Fitting a nanobody to an archaeal PsbP domain protein

This site on the PsbP C-terminal domain-containing protein from Candidatus Bathyarchaeota archaeon mixes greasy side chains with hydroxyls and charges, largely on beta strands. A binder has to cover nonpolar surface without leaving buried polar groups unpartnered. All structures and binding effects here are computed predictions, not experimental measurements.

Target sequence: MFETLKIHGIEIKYPEEWVIHPIIKLERLRGELGFSLNKQDATPKLILSWKPLDQSKRKYGSAEEQAEATIKIMQKDGSLKSLEVVTHEKIEINGHNAVLYNIKVTLYKPALIMIKPKFIVKTVKFAMLFCEESDRSITIYSETEESDEKKDLFKEILSSLICHQPKTLNI

Starting nanobody: EVQLVESGGGLVQAGGSLRLSCVASGIDLSLGGLAWYRQPPGNERDWVATISFIPIDYADSVKGRFTVSRDNAKNTLYLQMNSLEPEDTATYYCWDSYKDIWGQGTLVTVSS

Numbering runs sequentially along each chain, without an antibody scheme. Each variant is made from, and compared with, the best so far, called the working design.

1. The first variant puts asparagine in place of Pro55, a CDR2 residue resting on target Thr70 and Met128. It scores below the working design and has no reliable pose. Losing proline's rigidity or packing without compensation may be the cost.

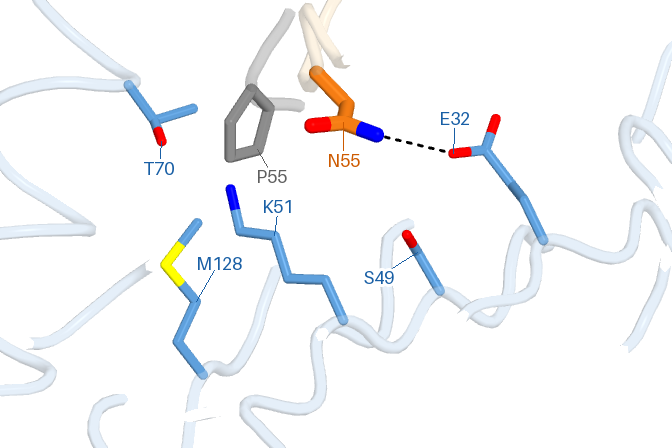
Asparagine (new, orange) in place of Pro55 (old, gray), with target Ser49, Thr70 and Met128 (blue). Here and below, any dashes link polar atoms that lie close in one sampled model; the text follows the consensus of the predictions, so the two can differ.

2. Serine goes in place of Gly33, which grazes target Ile23, and tryptophan in place of Asp57, which forms a salt bridge with target Arg30. A weaker binder is expected. The pose is uncertain; tryptophan cannot keep the salt bridge, but either substitution could be responsible.

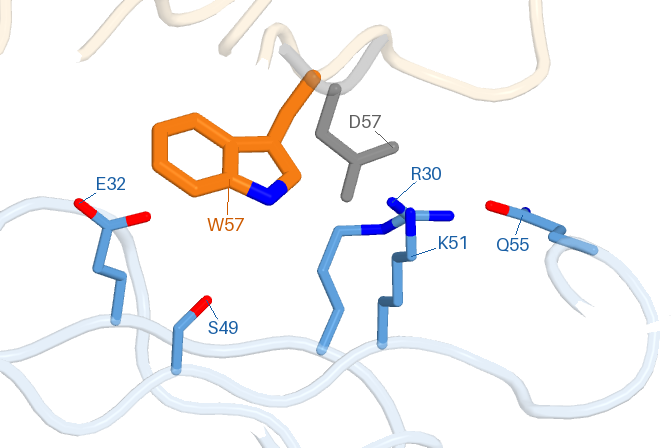
Tryptophan in place of Asp57, overlaid on the earlier pose near target Arg30 and Glu32.

3. Valine in place of Ile54 shortens a side chain touching target Phe126, Thr139 and Tyr141, while phenylalanine in place of Tyr58 alters one skimming target Arg30. The pair scores below the working design. No dependable pose emerges, though reduced packing at position 54 is a plausible cause.

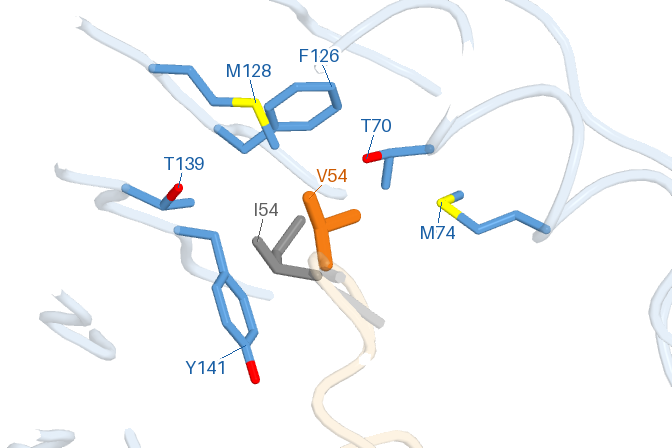
Valine in place of Ile54, with target Phe126, Thr139 and Tyr141.

4. This variant has tyrosine in place of Phe53, which contacts target Met74, Leu107 and Tyr141, and proline in place of Trp95, which covers target Ile23. It is expected to bind more weakly, and its placement is unresolved. A buried hydroxyl or a distorted CDR3 backbone could each contribute.

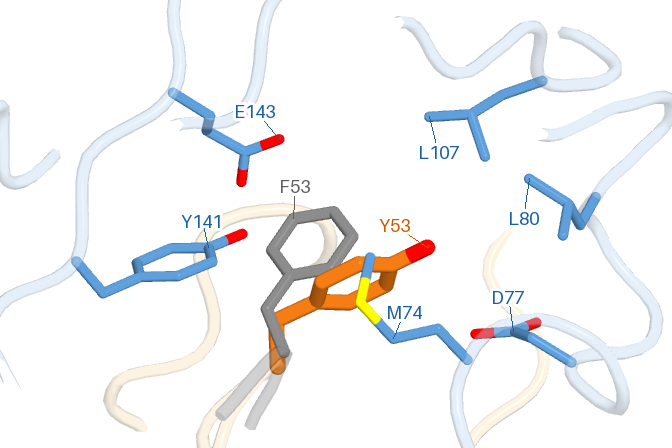
Tyrosine in place of Phe53, with target Met74, Leu107 and Tyr141.

5. Phenylalanine in place of Tyr98 removes the hydroxyl from a CDR3 residue that touches target Pro44 and Ile47 and hydrogen-bonds to target Tyr141. The variant scores far above the working design and replaces it. The pose shifts, setting the ring against target His21, Gly34, Phe35, Ser36, Ala42 and Pro44, and binder Tyr37 gains a hydrogen bond to the backbone of target Ile23. With no hydroxyl to satisfy, the ring can probably settle more snugly.

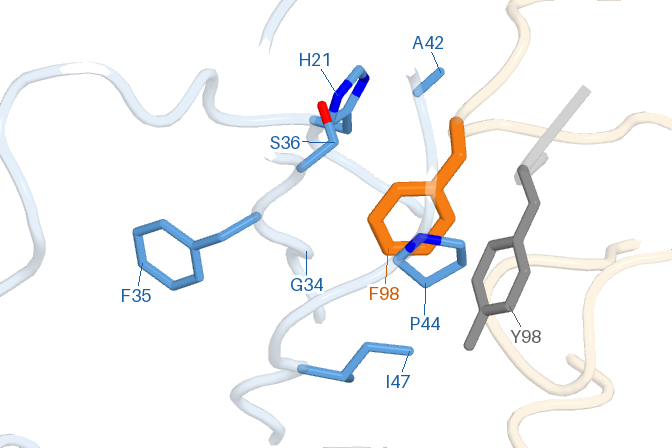
Phenylalanine in place of Tyr98, with target His21, Phe35, Ser36 and Pro44.

6. Asparagine goes in place of Ser52, which hydrogen-bonds to target Glu32, and alanine in place of Ser97, which touches target Ile23 and bonds through its backbone to target His21. A stronger binder is expected, and both are carried forward. Asn52 keeps its hydrogen bond and reaches target Tyr141, while Ala97 retains only the Ile23 contact. The added packing may help, but neither substitution is tested alone.

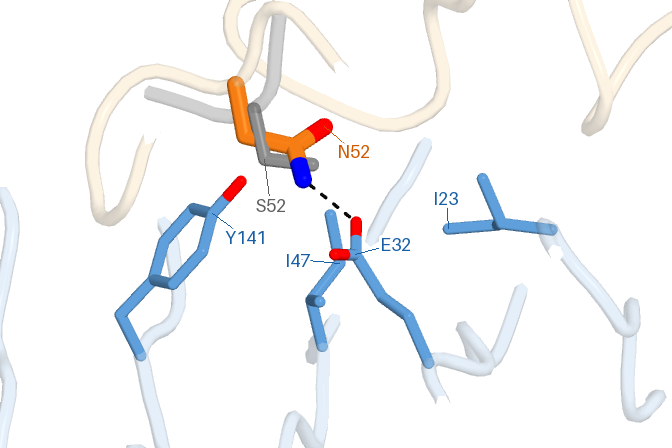
Asparagine in place of Ser52, with target Glu32 and Tyr141.

7. Isoleucine in place of Gly32 and tyrosine in place of Gly33 enlarge CDR1 residues that brush target Ile47, alongside histidine in place of Thr50, which rests on target Glu32. The result scores far below the working design. Tyr33 and His50 both hydrogen-bond to that glutamate, but Ile32 finds no lasting partner, and binder Leu31 and Pro55 lose contacts. Crowding is a possible cause.

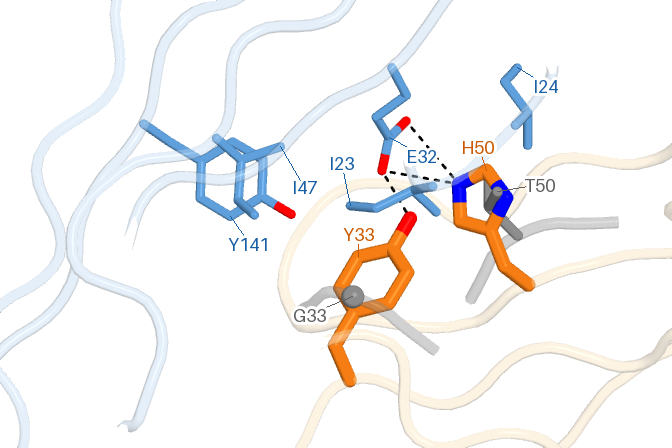
Histidine in place of Thr50 and tyrosine in place of Gly33, with target Ile23, Glu32 and Ile47.

8. Histidine in place of Phe98 changes the ring lying against target His21, Gly34 to Ser36, Pro44 and Ile47. This is expected to be a much weaker binder. It has no trustworthy pose, and the polar imidazole probably suits this patch poorly.

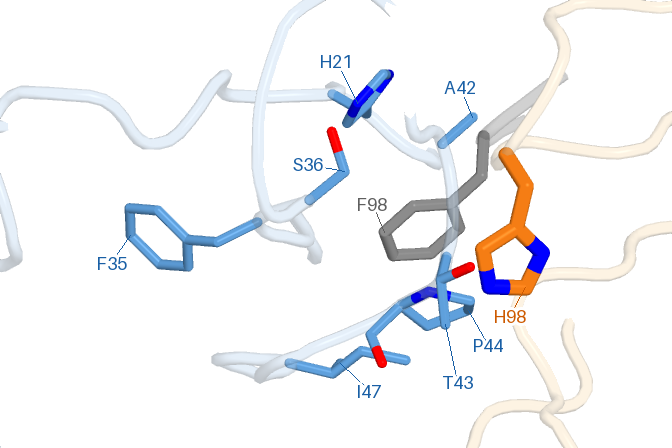
Histidine in place of Phe98, overlaid on the earlier pose near target His21, Phe35 and Pro44.

9. Arginines go in place of Gly32 and Gly33, both near target Ile47, and threonine in place of Pro55, now touching target Thr139. The variant scores far below the working design. Arg32 bonds to the backbone of target Ala42 and Arg33 pairs with target Glu32, but Thr55 has no stable contact and binder Asp57 loses its salt bridge. Accommodating the long side chains may displace CDR2.

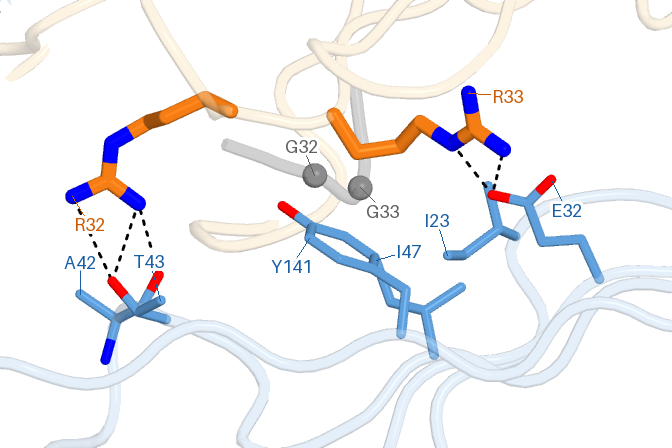
Arginines in place of Gly32 and Gly33, with target Ile23, Glu32 and Ala42.

10. Three aromatics change: leucine in place of Phe53, now on target Met74 and Val105; glutamate in place of Tyr58, beside target Arg30; and leucine in place of Phe98, in the patch around target His21. The variant scores about level and is not adopted. Leu53 keeps target Met74, Glu58 makes a backbone hydrogen bond to target Arg30, and Leu98 touches target His21, Thr43 and Pro44. Leucine seems tolerable, though gains could mask losses.

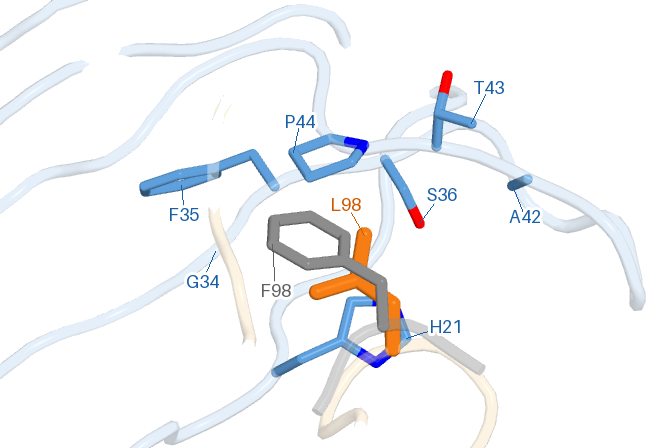
Leucine in place of Phe98, with target His21, Thr43 and Pro44.

11. Alanine goes in place of Leu31, which leans on target Lys122 and Glu143, and asparagine in place of Asp57, the partner of target Arg30. Predicted binding is about the same, so the working design stays. Ala31 touches target Pro44, and Asn57 hydrogen-bonds to target Glu32 and Ser49, perhaps offsetting the lost salt bridge.

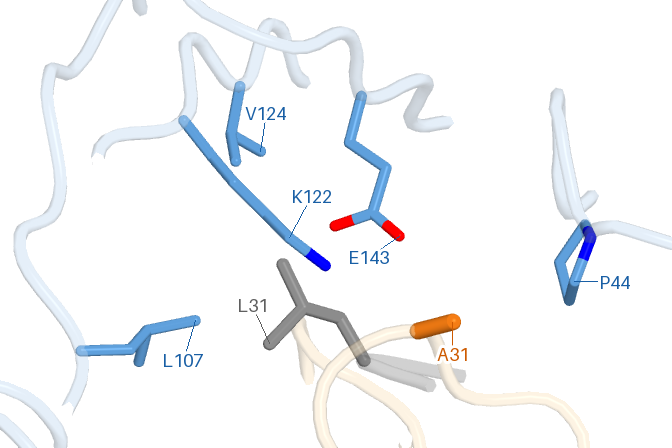
Alanine in place of Leu31, with target Pro44, Lys122 and Glu143.

12. Glutamine in place of Pro55 changes a residue resting on target Thr139. It scores above the working design and is kept. Gln55 preserves that packing and hydrogen-bonds to target Ser49 and Thr139, although binder Asn52 loses its bond to target Glu32. Glutamine may reach hydroxyls that the shorter asparagine cannot, but variant 1 also had a different background.

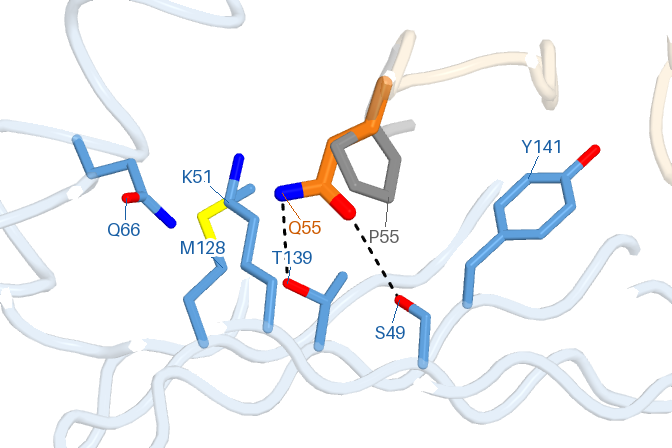
Glutamine in place of Pro55, with target Ser49 and Thr139.

13. Isoleucine in place of Thr50 and phenylalanine in place of Tyr58, both marginal contacts, accompany aspartate in place of Ile54, which nestles among target Met74, Phe126, Thr139 and Tyr141. A much weaker binder is expected, with no clear pose. Burying a charge in that largely nonpolar patch is the likeliest cause, though it is not isolated.

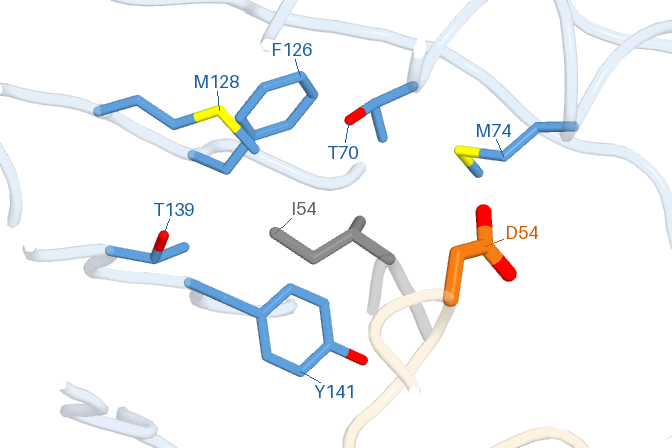
Aspartate in place of Ile54, overlaid on the earlier pose near target Met74, Phe126 and Tyr141.

14. Serine goes in place of Asp28, near target Lys109 and Pro110; tyrosine in place of Phe98, in the target's His21 patch; and arginine in place of Lys99, on target Ala42. Together they score below the working design. Ser28 and Arg99 make only glancing contact, and Tyr98 loses target Ile47. A penalty for the hydroxyl would agree with variant 5.

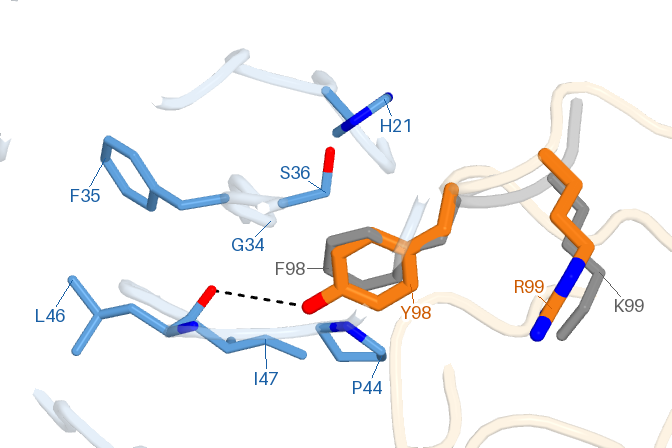
Tyrosine in place of Phe98 and arginine in place of Lys99, with target His21, Pro44 and Ile47.

15. Three starting residues return: serine in place of Asn52, lightly touching target Glu32 and Ile47; proline in place of Gln55, bonded to target Ser49 and Thr139; and tyrosine in place of Phe98, against target His21 and its neighbours. The variant scores far below the working design and cannot be placed reliably, as seems consistent with undoing earlier gains.

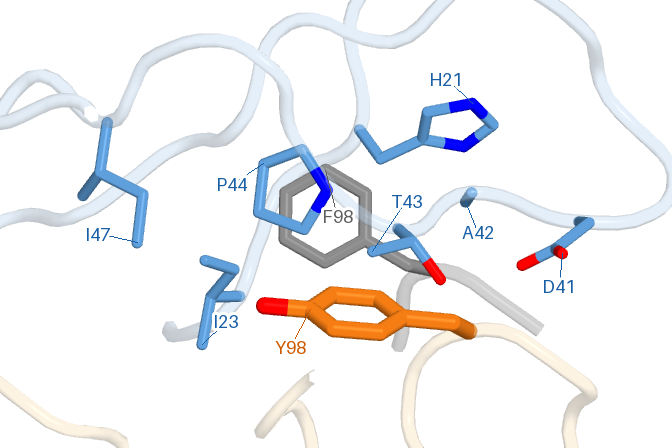
Tyrosine in place of Phe98, with target His21, Pro44 and Ile47.

16. Aspartate in place of Gly33 adds charge where the binder skims target Ile23 and Ile47. It scores roughly the same and is left behind. Asp33 touches target Ile47 and pairs with target Lys45 but sits near the like charge of target Glu143, while binder Gln55 and Asp57 lose interactions. Gains and losses apparently cancel.

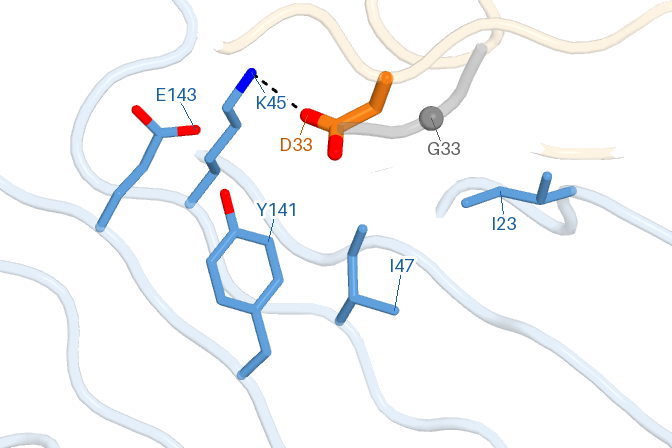
Aspartate in place of Gly33, with target Lys45, Ile47 and Glu143.

17. Phenylalanine goes in place of Ser30, which grazes target Ala42, and arginine in place of Asn52, beside target Glu32 and Ile47. This variant is expected to bind far more weakly. Phe30 meets target Leu107 and Glu143, and Arg52 forms a salt bridge with target Glu32. However, binder Leu31 loses packing and binder Asp57 approaches that same Glu32, suggesting that the bulky additions disturb their neighbours.

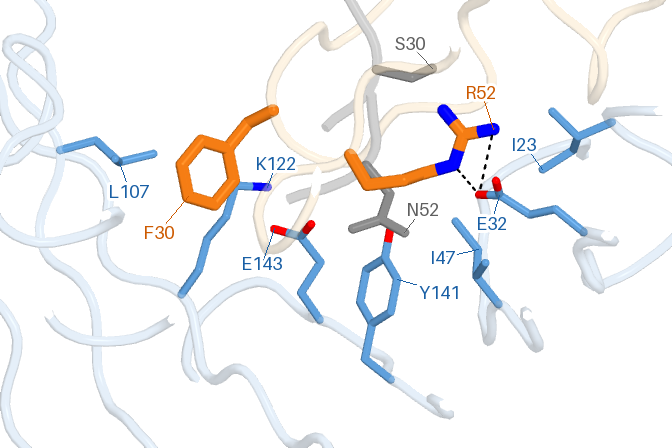
Arginine in place of Asn52 and phenylalanine in place of Ser30, with target Glu32, Leu107 and Glu143.

18. Threonines go in place of Asp28, near target Pro110, and Leu31, on target Leu107, Lys122 and Glu143, with leucine in place of Phe53, whose target partners include Met74, Leu107 and Tyr141. The combination scores above the working design and is adopted. Thr28 rests on target Pro110, Thr31 hydrogen-bonds to target Glu143, and Leu53 keeps target Leu107 while its backbone bonds to target Tyr141. Binder Thr50 and Asn52 gain bonds to target Glu32. Smaller side chains may let the loops seat better, though no single substitution can be credited.

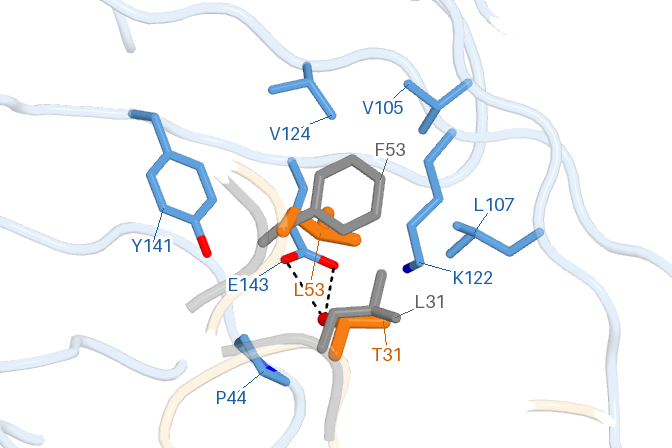
Leucine in place of Phe53 and threonine in place of Leu31, with target Leu107, Tyr141 and Glu143.

The best design is variant 18, which carries Thr28, Thr31, Asn52, Leu53, Gln55, Ala97 and Phe98. It scores far above the start, and its interface is predicted with confidence.

Final nanobody: EVQLVESGGGLVQAGGSLRLSCVASGITLSTGGLAWYRQPPGNERDWVATINLIQIDYADSVKGRFTVSRDNAKNTLYLQMNSLEPEDTATYYCWDAFKDIWGQGTLVTVSS

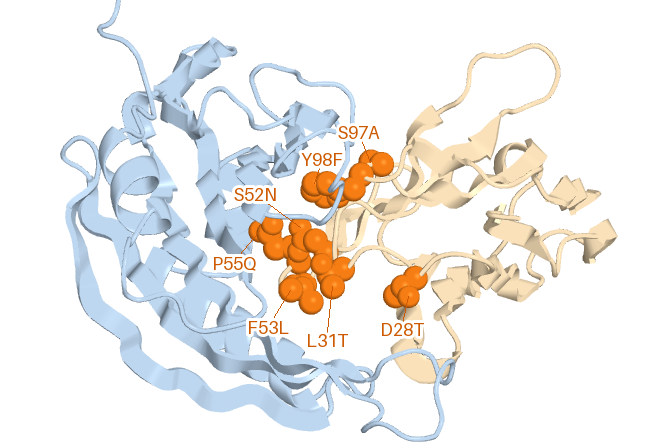
The final complex, with the target pale blue, the binder pale orange and side chains that differ from the start as orange spheres.

The predictions favor a nonpolar side chain at binder position 98, against target His21, Gly34 to Ser36, Pro44 and Ile47. Phenylalanine has the clearest support, and leucine may be tolerated. In CDR2 they favor hydrophobic Leu53 and Ile54 around target Tyr141, flanked by neutral hydrogen-bonding residues: Thr50 and Asn52 facing target Glu32, and Gln55 reaching target Ser49 and Thr139. Around this core, binder Thr31 bonds to target Glu143, binder Trp95 and Ala97 cover target Ile23, and binder Asp57 and Asp60 pair with target Arg30, although the Asp57 salt bridge appears replaceable.

The predictions disfavor polar rings at position 98 and, on the evidence of combined substitutions, charge at 54 and bulky additions at 30, 32, 33 and 52. They favor new polar contacts mainly where the surrounding fit survives.